A methionine on a helix of the GYD domain-containing protein from Phycisphaerae marked the spot where two helices of a 78-residue minibinder met their target. All the structures and binding effects that follow were computed, not measured.

Here was the target: MSTTVYAVYFSGPGDYELAKSIEPTARVATSAMHSAVAMRMEVFSWHDDENYRLLIDATSKAGRTLLRIFTALLEHEIGAENFTACPAFDKDVTQVTEWKQYGCAG

And here was the starting binder: QSPKPLSFNEQRLIGRLTKRAIKESNGKERIKKIKGSPEKLEALKRELIKRVQKEVEASLYANVAENVSEVVDLYAAE

Structure prediction before any mutation:
């Protein structure tokens, strides 16, 4: 199974900080849909403060659920025009072929 | 030694290795049979911890122990 990691970028540092405060809510919501074991073993995210972005591993079903809920909350809280979720293209991602398909501007 | 903050890739590695160790040892079924025995659960944790620790650097040993222990406890509570 190929690995799919998404990077979420923001229009500014303020939106990034708000998104960090939103992510725990998205995790709690995701945990209502998946087993505690799946949440512990298959759901990963990371706050990249230097680049004002979050990484979310969407390889697993639970990880994809987190991404979907998180981006829905972002649309509600900061507006769709203030963030972009796209496949990650840096060395933290092992699945090179997927990022070539999306053309994300980051 | 205590667990350290992990990078994104370290988190993913430990999660994947823990999942594989449990699958290869039939760990879910073993936990169901022994969950009434704290002594047997601790022995299984030690077995799984050693199995995963063989695959990572020593700096991650405490994080592996924490992750495996938590996963076993979660299965035992199901």

That methionine, target M41, touched binder T18 and K19 on helix 1 and V71 on helix 4. Helix 1 also reached a patch around target F44 and D57, while helix 4 ran past target A36, V37 and R40. Every mutation was made in the binder, and each mutant was compared with its parent, the best design up to that point.

The first mutant, N67M, replaced a helix 4 asparagine that hydrogen-bonded to target R40. It was predicted to bind far less strongly than the parent. No reliable pose emerged, though losing that hydrogen bond may have mattered in this background.

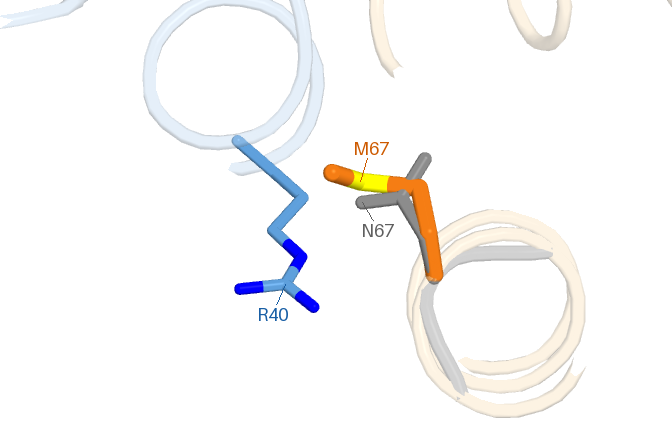
N67M near target R40, with the old side chain gray, the new one orange and the target blue. These views use one predicted model apiece and draw its polar contacts as dashes; a bond that most other predictions lack is treated as absent in the text.

Y61G+N67Y+V71M+E78Q changed the same asparagine, along with V71 against target M41, E78 grazing target S35 and V37, and Y61, which had no stable contact. The thing to know is that it greatly weakened the modelled interaction. The binder could not be placed with confidence, and no single mutation could be blamed.

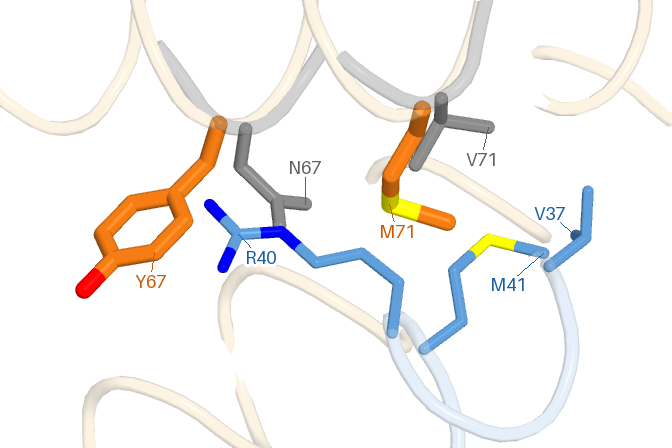
V71M+N67Y with target V37, R40 and M41.

R12W replaced a helix 1 arginine that lay against target F44 and formed a salt bridge with target D57. With it applied, predicted binding was sharply reduced. The pose was uncertain, but tryptophan cannot pair with a carboxylate as arginine does, which probably hurt.

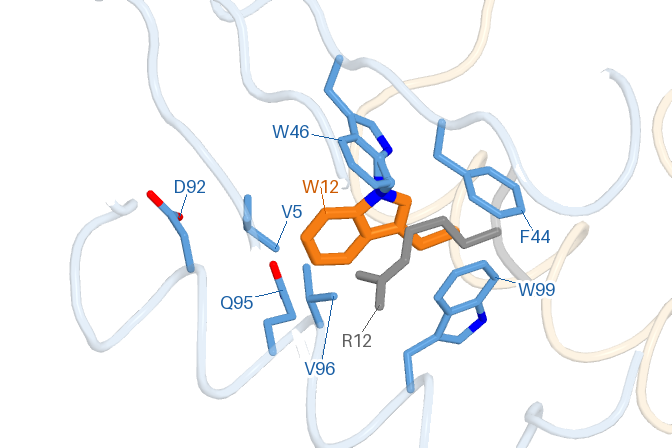
R12W with target residues including F44, W46 and W99.

F8R+Q11A+R12K+E66Q altered that arginine and F8, which nestled among target V5, F44, S45, W46, L55 and D57. Binder Q11 had touched target F44, and E66 had brushed target R40. The computed consequence was much weaker binding, with no dependable pose. A charge in the largely hydrophobic home of F8 was one suspect.

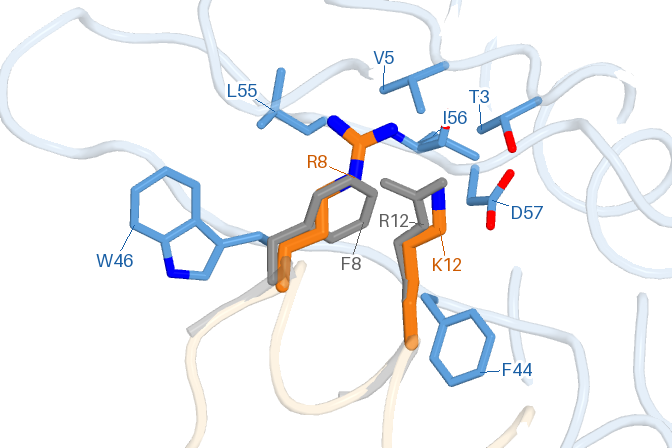
F8R+R12K with target V5, F44, W46, L55 and D57.

E70Y exchanged the helix 4 glutamate that formed a salt bridge with target R40. With it in place, the binder was expected to bind far worse. Its position was unresolved, but a neutral ring was presumably a poor substitute for the charge pair.

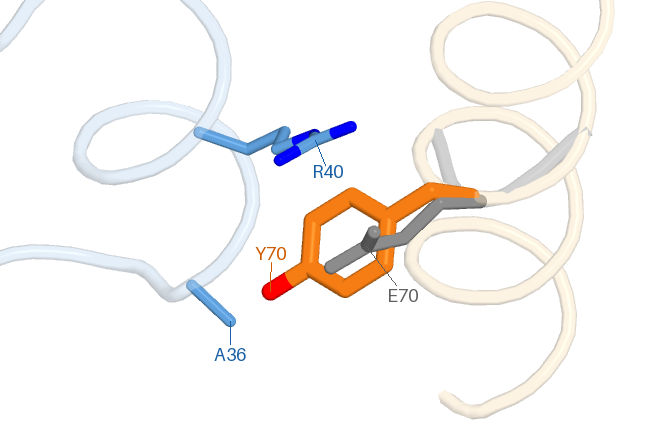
E70Y with target A36 and R40.

N9K+R12Y+E55S+V71M changed R12, the partner of target F44 and D57, and V71, beside target M41, plus two residues without lasting contacts. This mutant was predicted to bind much less strongly, and gave no trustworthy pose. An aromatic ring at position 12 echoed R12W, though the other mutations could have contributed.

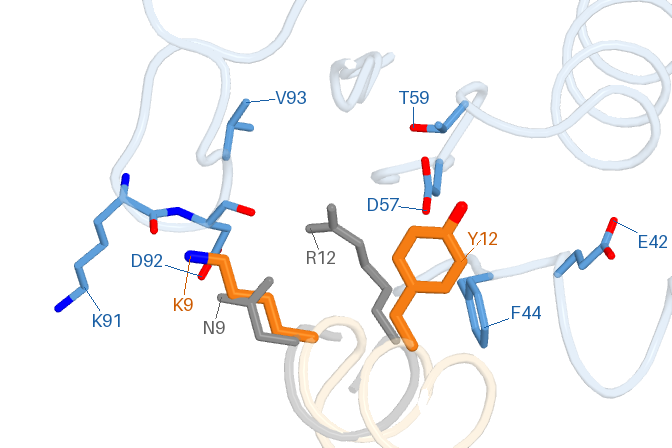
R12Y+N9K with target residues including F44, D57 and D92.

L13M+I22V+E39K+N67M combined three positions that lacked stable contacts, in helices 1 and 3, with another replacement of the asparagine bonded to target R40. This combination strengthened the modelled interaction and became the parent. M67 now rested against target R40 and M41, plausibly a good nonpolar fit. Yet N67M alone had fared very badly, so its companions mattered in a way the contacts did not explain.

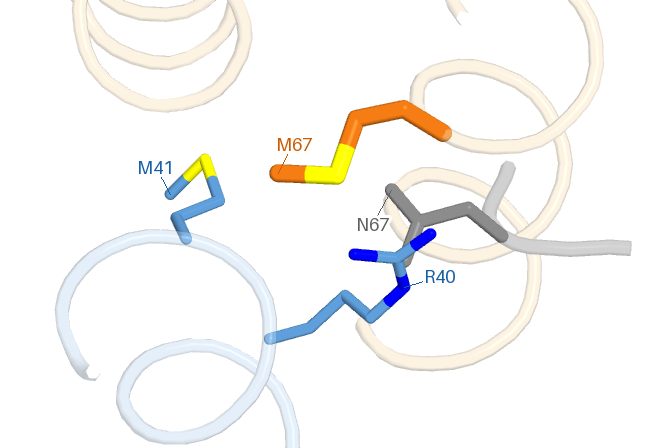
N67M with target R40 and M41.

E42A changed the binder's own E42, a helix 3 residue with no regular target partner. With it applied, predicted binding was enhanced, and the mutation was carried forward. The alanine made no steady contact either, but binder Y75 gained one with target M41, perhaps through a small shift of the helices.

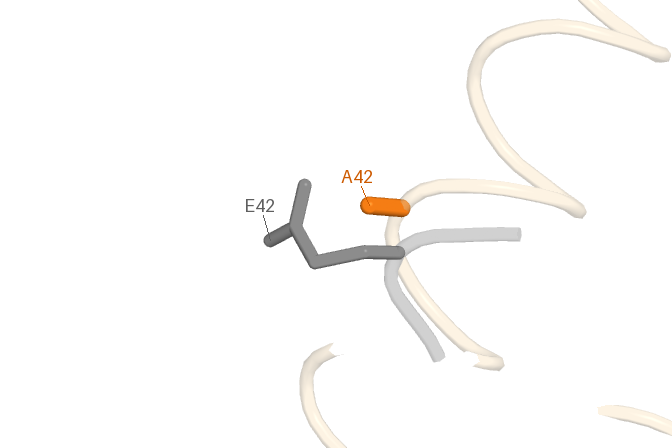
E42A, with no target residue near enough to draw.

L6Y+R16L+T18E+V71A altered T18 and V71, both against target M41, along with L6, which grazed target W46, and R16, which grazed target M41 and T59. The result was greatly weakened binding in the prediction. No convincing pose remained, and placing a charge beside that methionine while trimming its nonpolar cover was a possible cause.

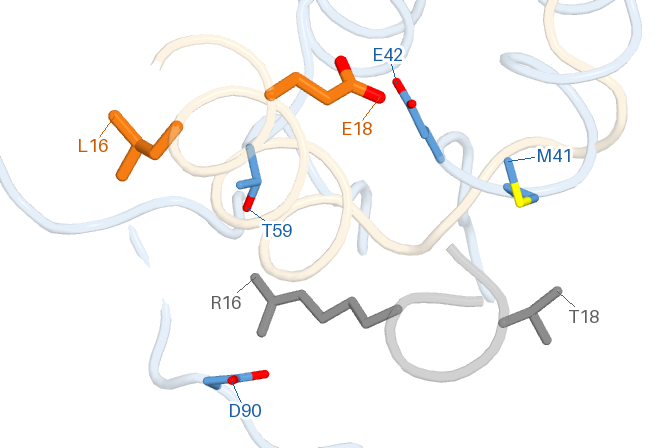
R16L+T18E with target M41, E42, T59 and D90.

A58P replaced an alanine at the start of helix 4 that had no stable target contact. With proline in place, the binder was expected to bind better, and it became the parent. Proline added no contact, and binder L74 lost one with target R40, so the interface offered no explanation. Proline often suits the first turn of a helix and may have steadied this one.

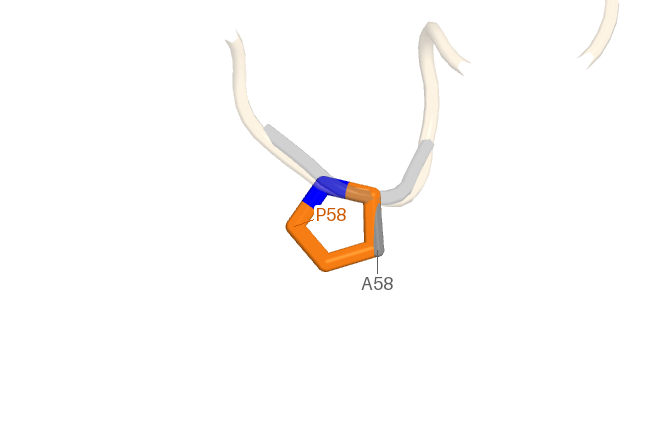
A58P, with no target residue within drawing range.

K19L replaced the helix 1 lysine that touched target M41 and formed a salt bridge with target E42. The mutant was predicted to bind less strongly than the parent. Leucine still touched both residues, but the salt bridge vanished, as did the contact of binder Y75 with target M41. Those losses apparently outweighed new contacts from binder N9 to target V93 and T94.

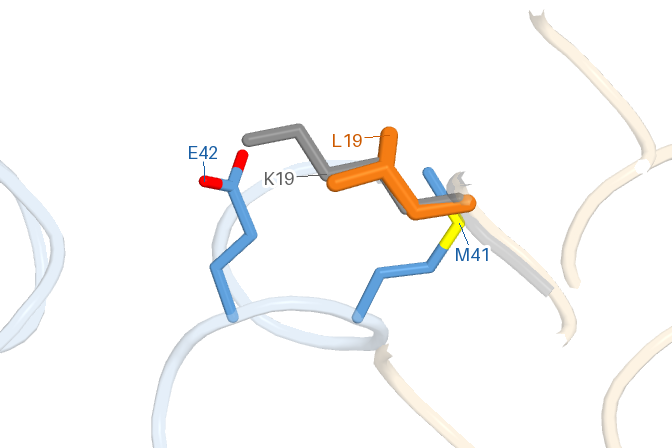
K19L with target M41 and E42.

K50A shortened a helix 3 lysine that had no persistent contact with the target. It left the modelled interaction about the same, and the parent stayed. Alanine made no contact either, suggesting that this side chain mattered little to the interface.

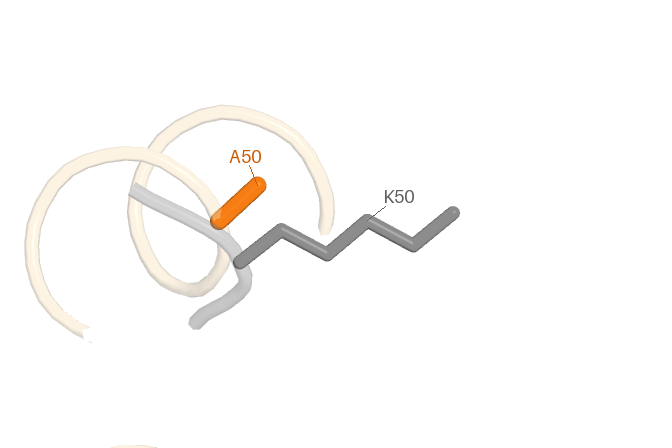
K50A, with no target residue close enough to show.

E57G removed a binder loop side chain that only brushed target Y102. With it applied, predicted binding was roughly maintained, and the mutation was not kept. That light contact disappeared while binder L74 regained target R40, and neither change seemed to count for much.

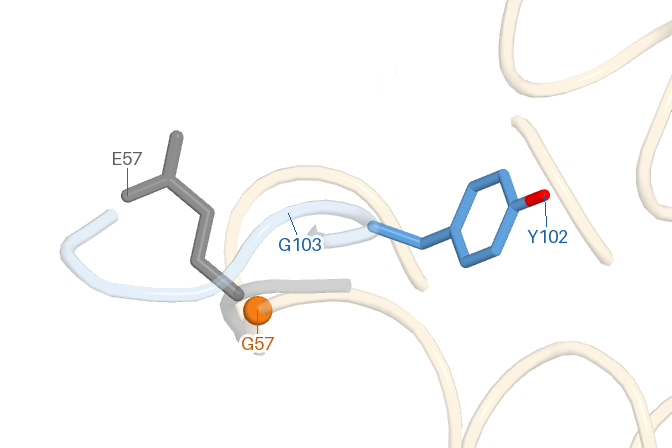
E57G with target Y102 and G103.

Q11E put a charge on a helix 1 glutamine that skimmed target F44, S45 and W46. The computed consequence was weakened binding. E11 settled against target F44 and binder L74 reached target R40, but binder Y75 lost target M41. The cost of stripping water from a carboxylate beside an aromatic patch may have been responsible.

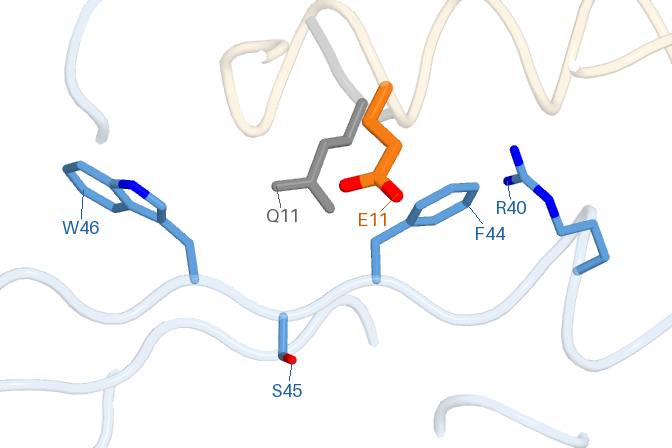
Q11E with target R40, F44, S45 and W46.

M67E replaced the binder methionine lying against target R40 and M41. With glutamate there, the binder was expected to bind far worse. E67 formed a salt bridge with target R40, but no longer touched M41, and binder E70 lost its own bridge to R40. Although L74 gained contact with that arginine, the binder seemed to have traded one charge pair for another while giving up nonpolar packing.

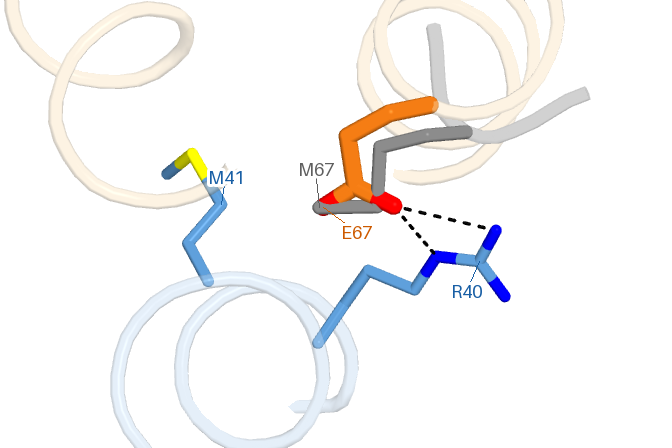
M67E with target R40 and M41.

F8M changed only the phenylalanine seated in the patch around target F44, W46 and L55, where it now also reached target V93. This mutant was predicted to bind far less strongly, and no reliable pose was found. Hydrophobicity alone was apparently insufficient, and the patch probably preferred a broad, rigid ring.

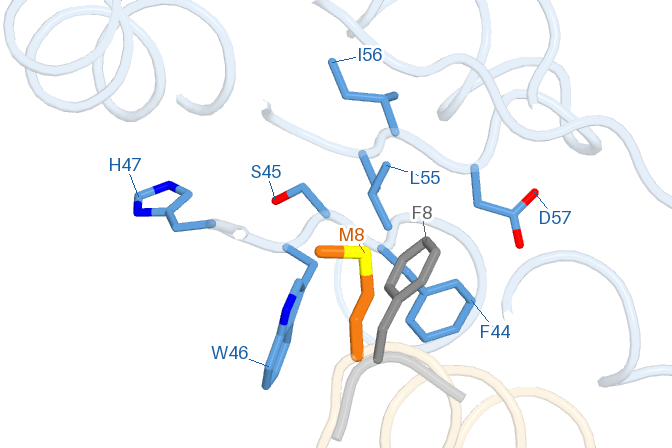
F8M with target residues including F44, W46, L55 and D57.

F8M+Q11N+E55F+L74E changed that phenylalanine again, together with L74, which lay on target A36 and V37. Binder Q11 had skimmed the target's F44 patch, and E55 had grazed target Y102 and C104. The set severely weakened the modelled interaction and left the pose uncertain. F8M had been enough for that alone, so the effects of the others could not be read.

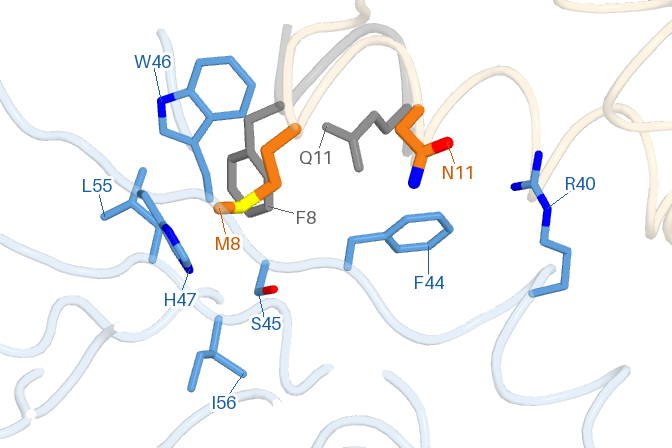
F8M+Q11N with target residues including F44, S45, W46 and L55.

S7L+N9Y+R16L+K54H replaced N9, by now hydrogen-bonded to the backbone of target D92, and R16, by now in a salt bridge with target D57. Binder S7 had brushed target W46, and K54 had no steady partner. With these applied, predicted binding was greatly reduced. There was no dependable pose, but losing the polar links from helix 1 was a reasonable explanation.

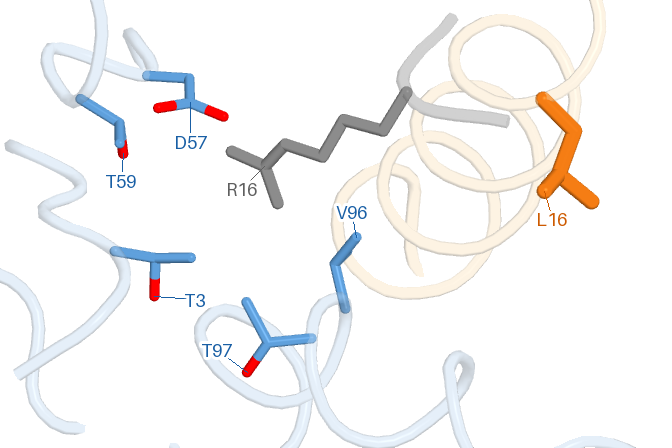
R16L with target T3, D57, T59, V96 and T97.

The best design overall was therefore the one that arrived with A58P. It carried L13M+I22V+E39K+E42A+A58P+N67M, had a confidently modelled interface, and was predicted to bind far better than the start.

Its sequence was: QSPKPLSFNEQRMIGRLTKRAVKESNGKERIKKIKGSPKKLAALKRELIKRVQKEVEPSLYANVAEMVSEVVDLYAAE

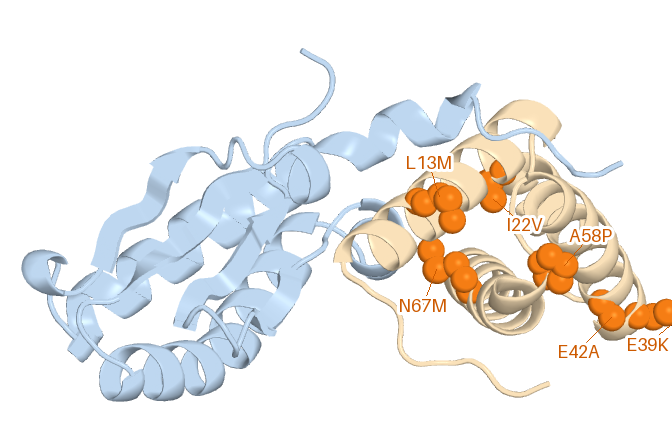
The final complex, with the target pale blue, the binder pale orange and side chains that differ from the start as orange spheres.

So what did this target want from a binder? On helix 1, the predictions favored an aromatic F8 in the patch around target F44, W46 and L55, a neutral Q11 beside it, and positive R12 and K19 facing target D57 and E42. In the final model, binder R16 also paired with target D57, N9 bonded to the backbone of target D92, and M13 touched target W99, although none of these was tested alone.

On helix 4, they favored an acidic E70 for target R40 and largely nonpolar M67, V71, L74 and Y75 across target A36, V37 and M41, with T18 from helix 1 adding cover. M67 was favored only in the company of other mutations, while alanine at 42 and proline at 58 appeared to help indirectly. The things to avoid, in these predictions, were giving up the ring at position 8, breaking the established salt bridges, and adding an acid at 11 or 67, even when it gained a salt bridge of its own.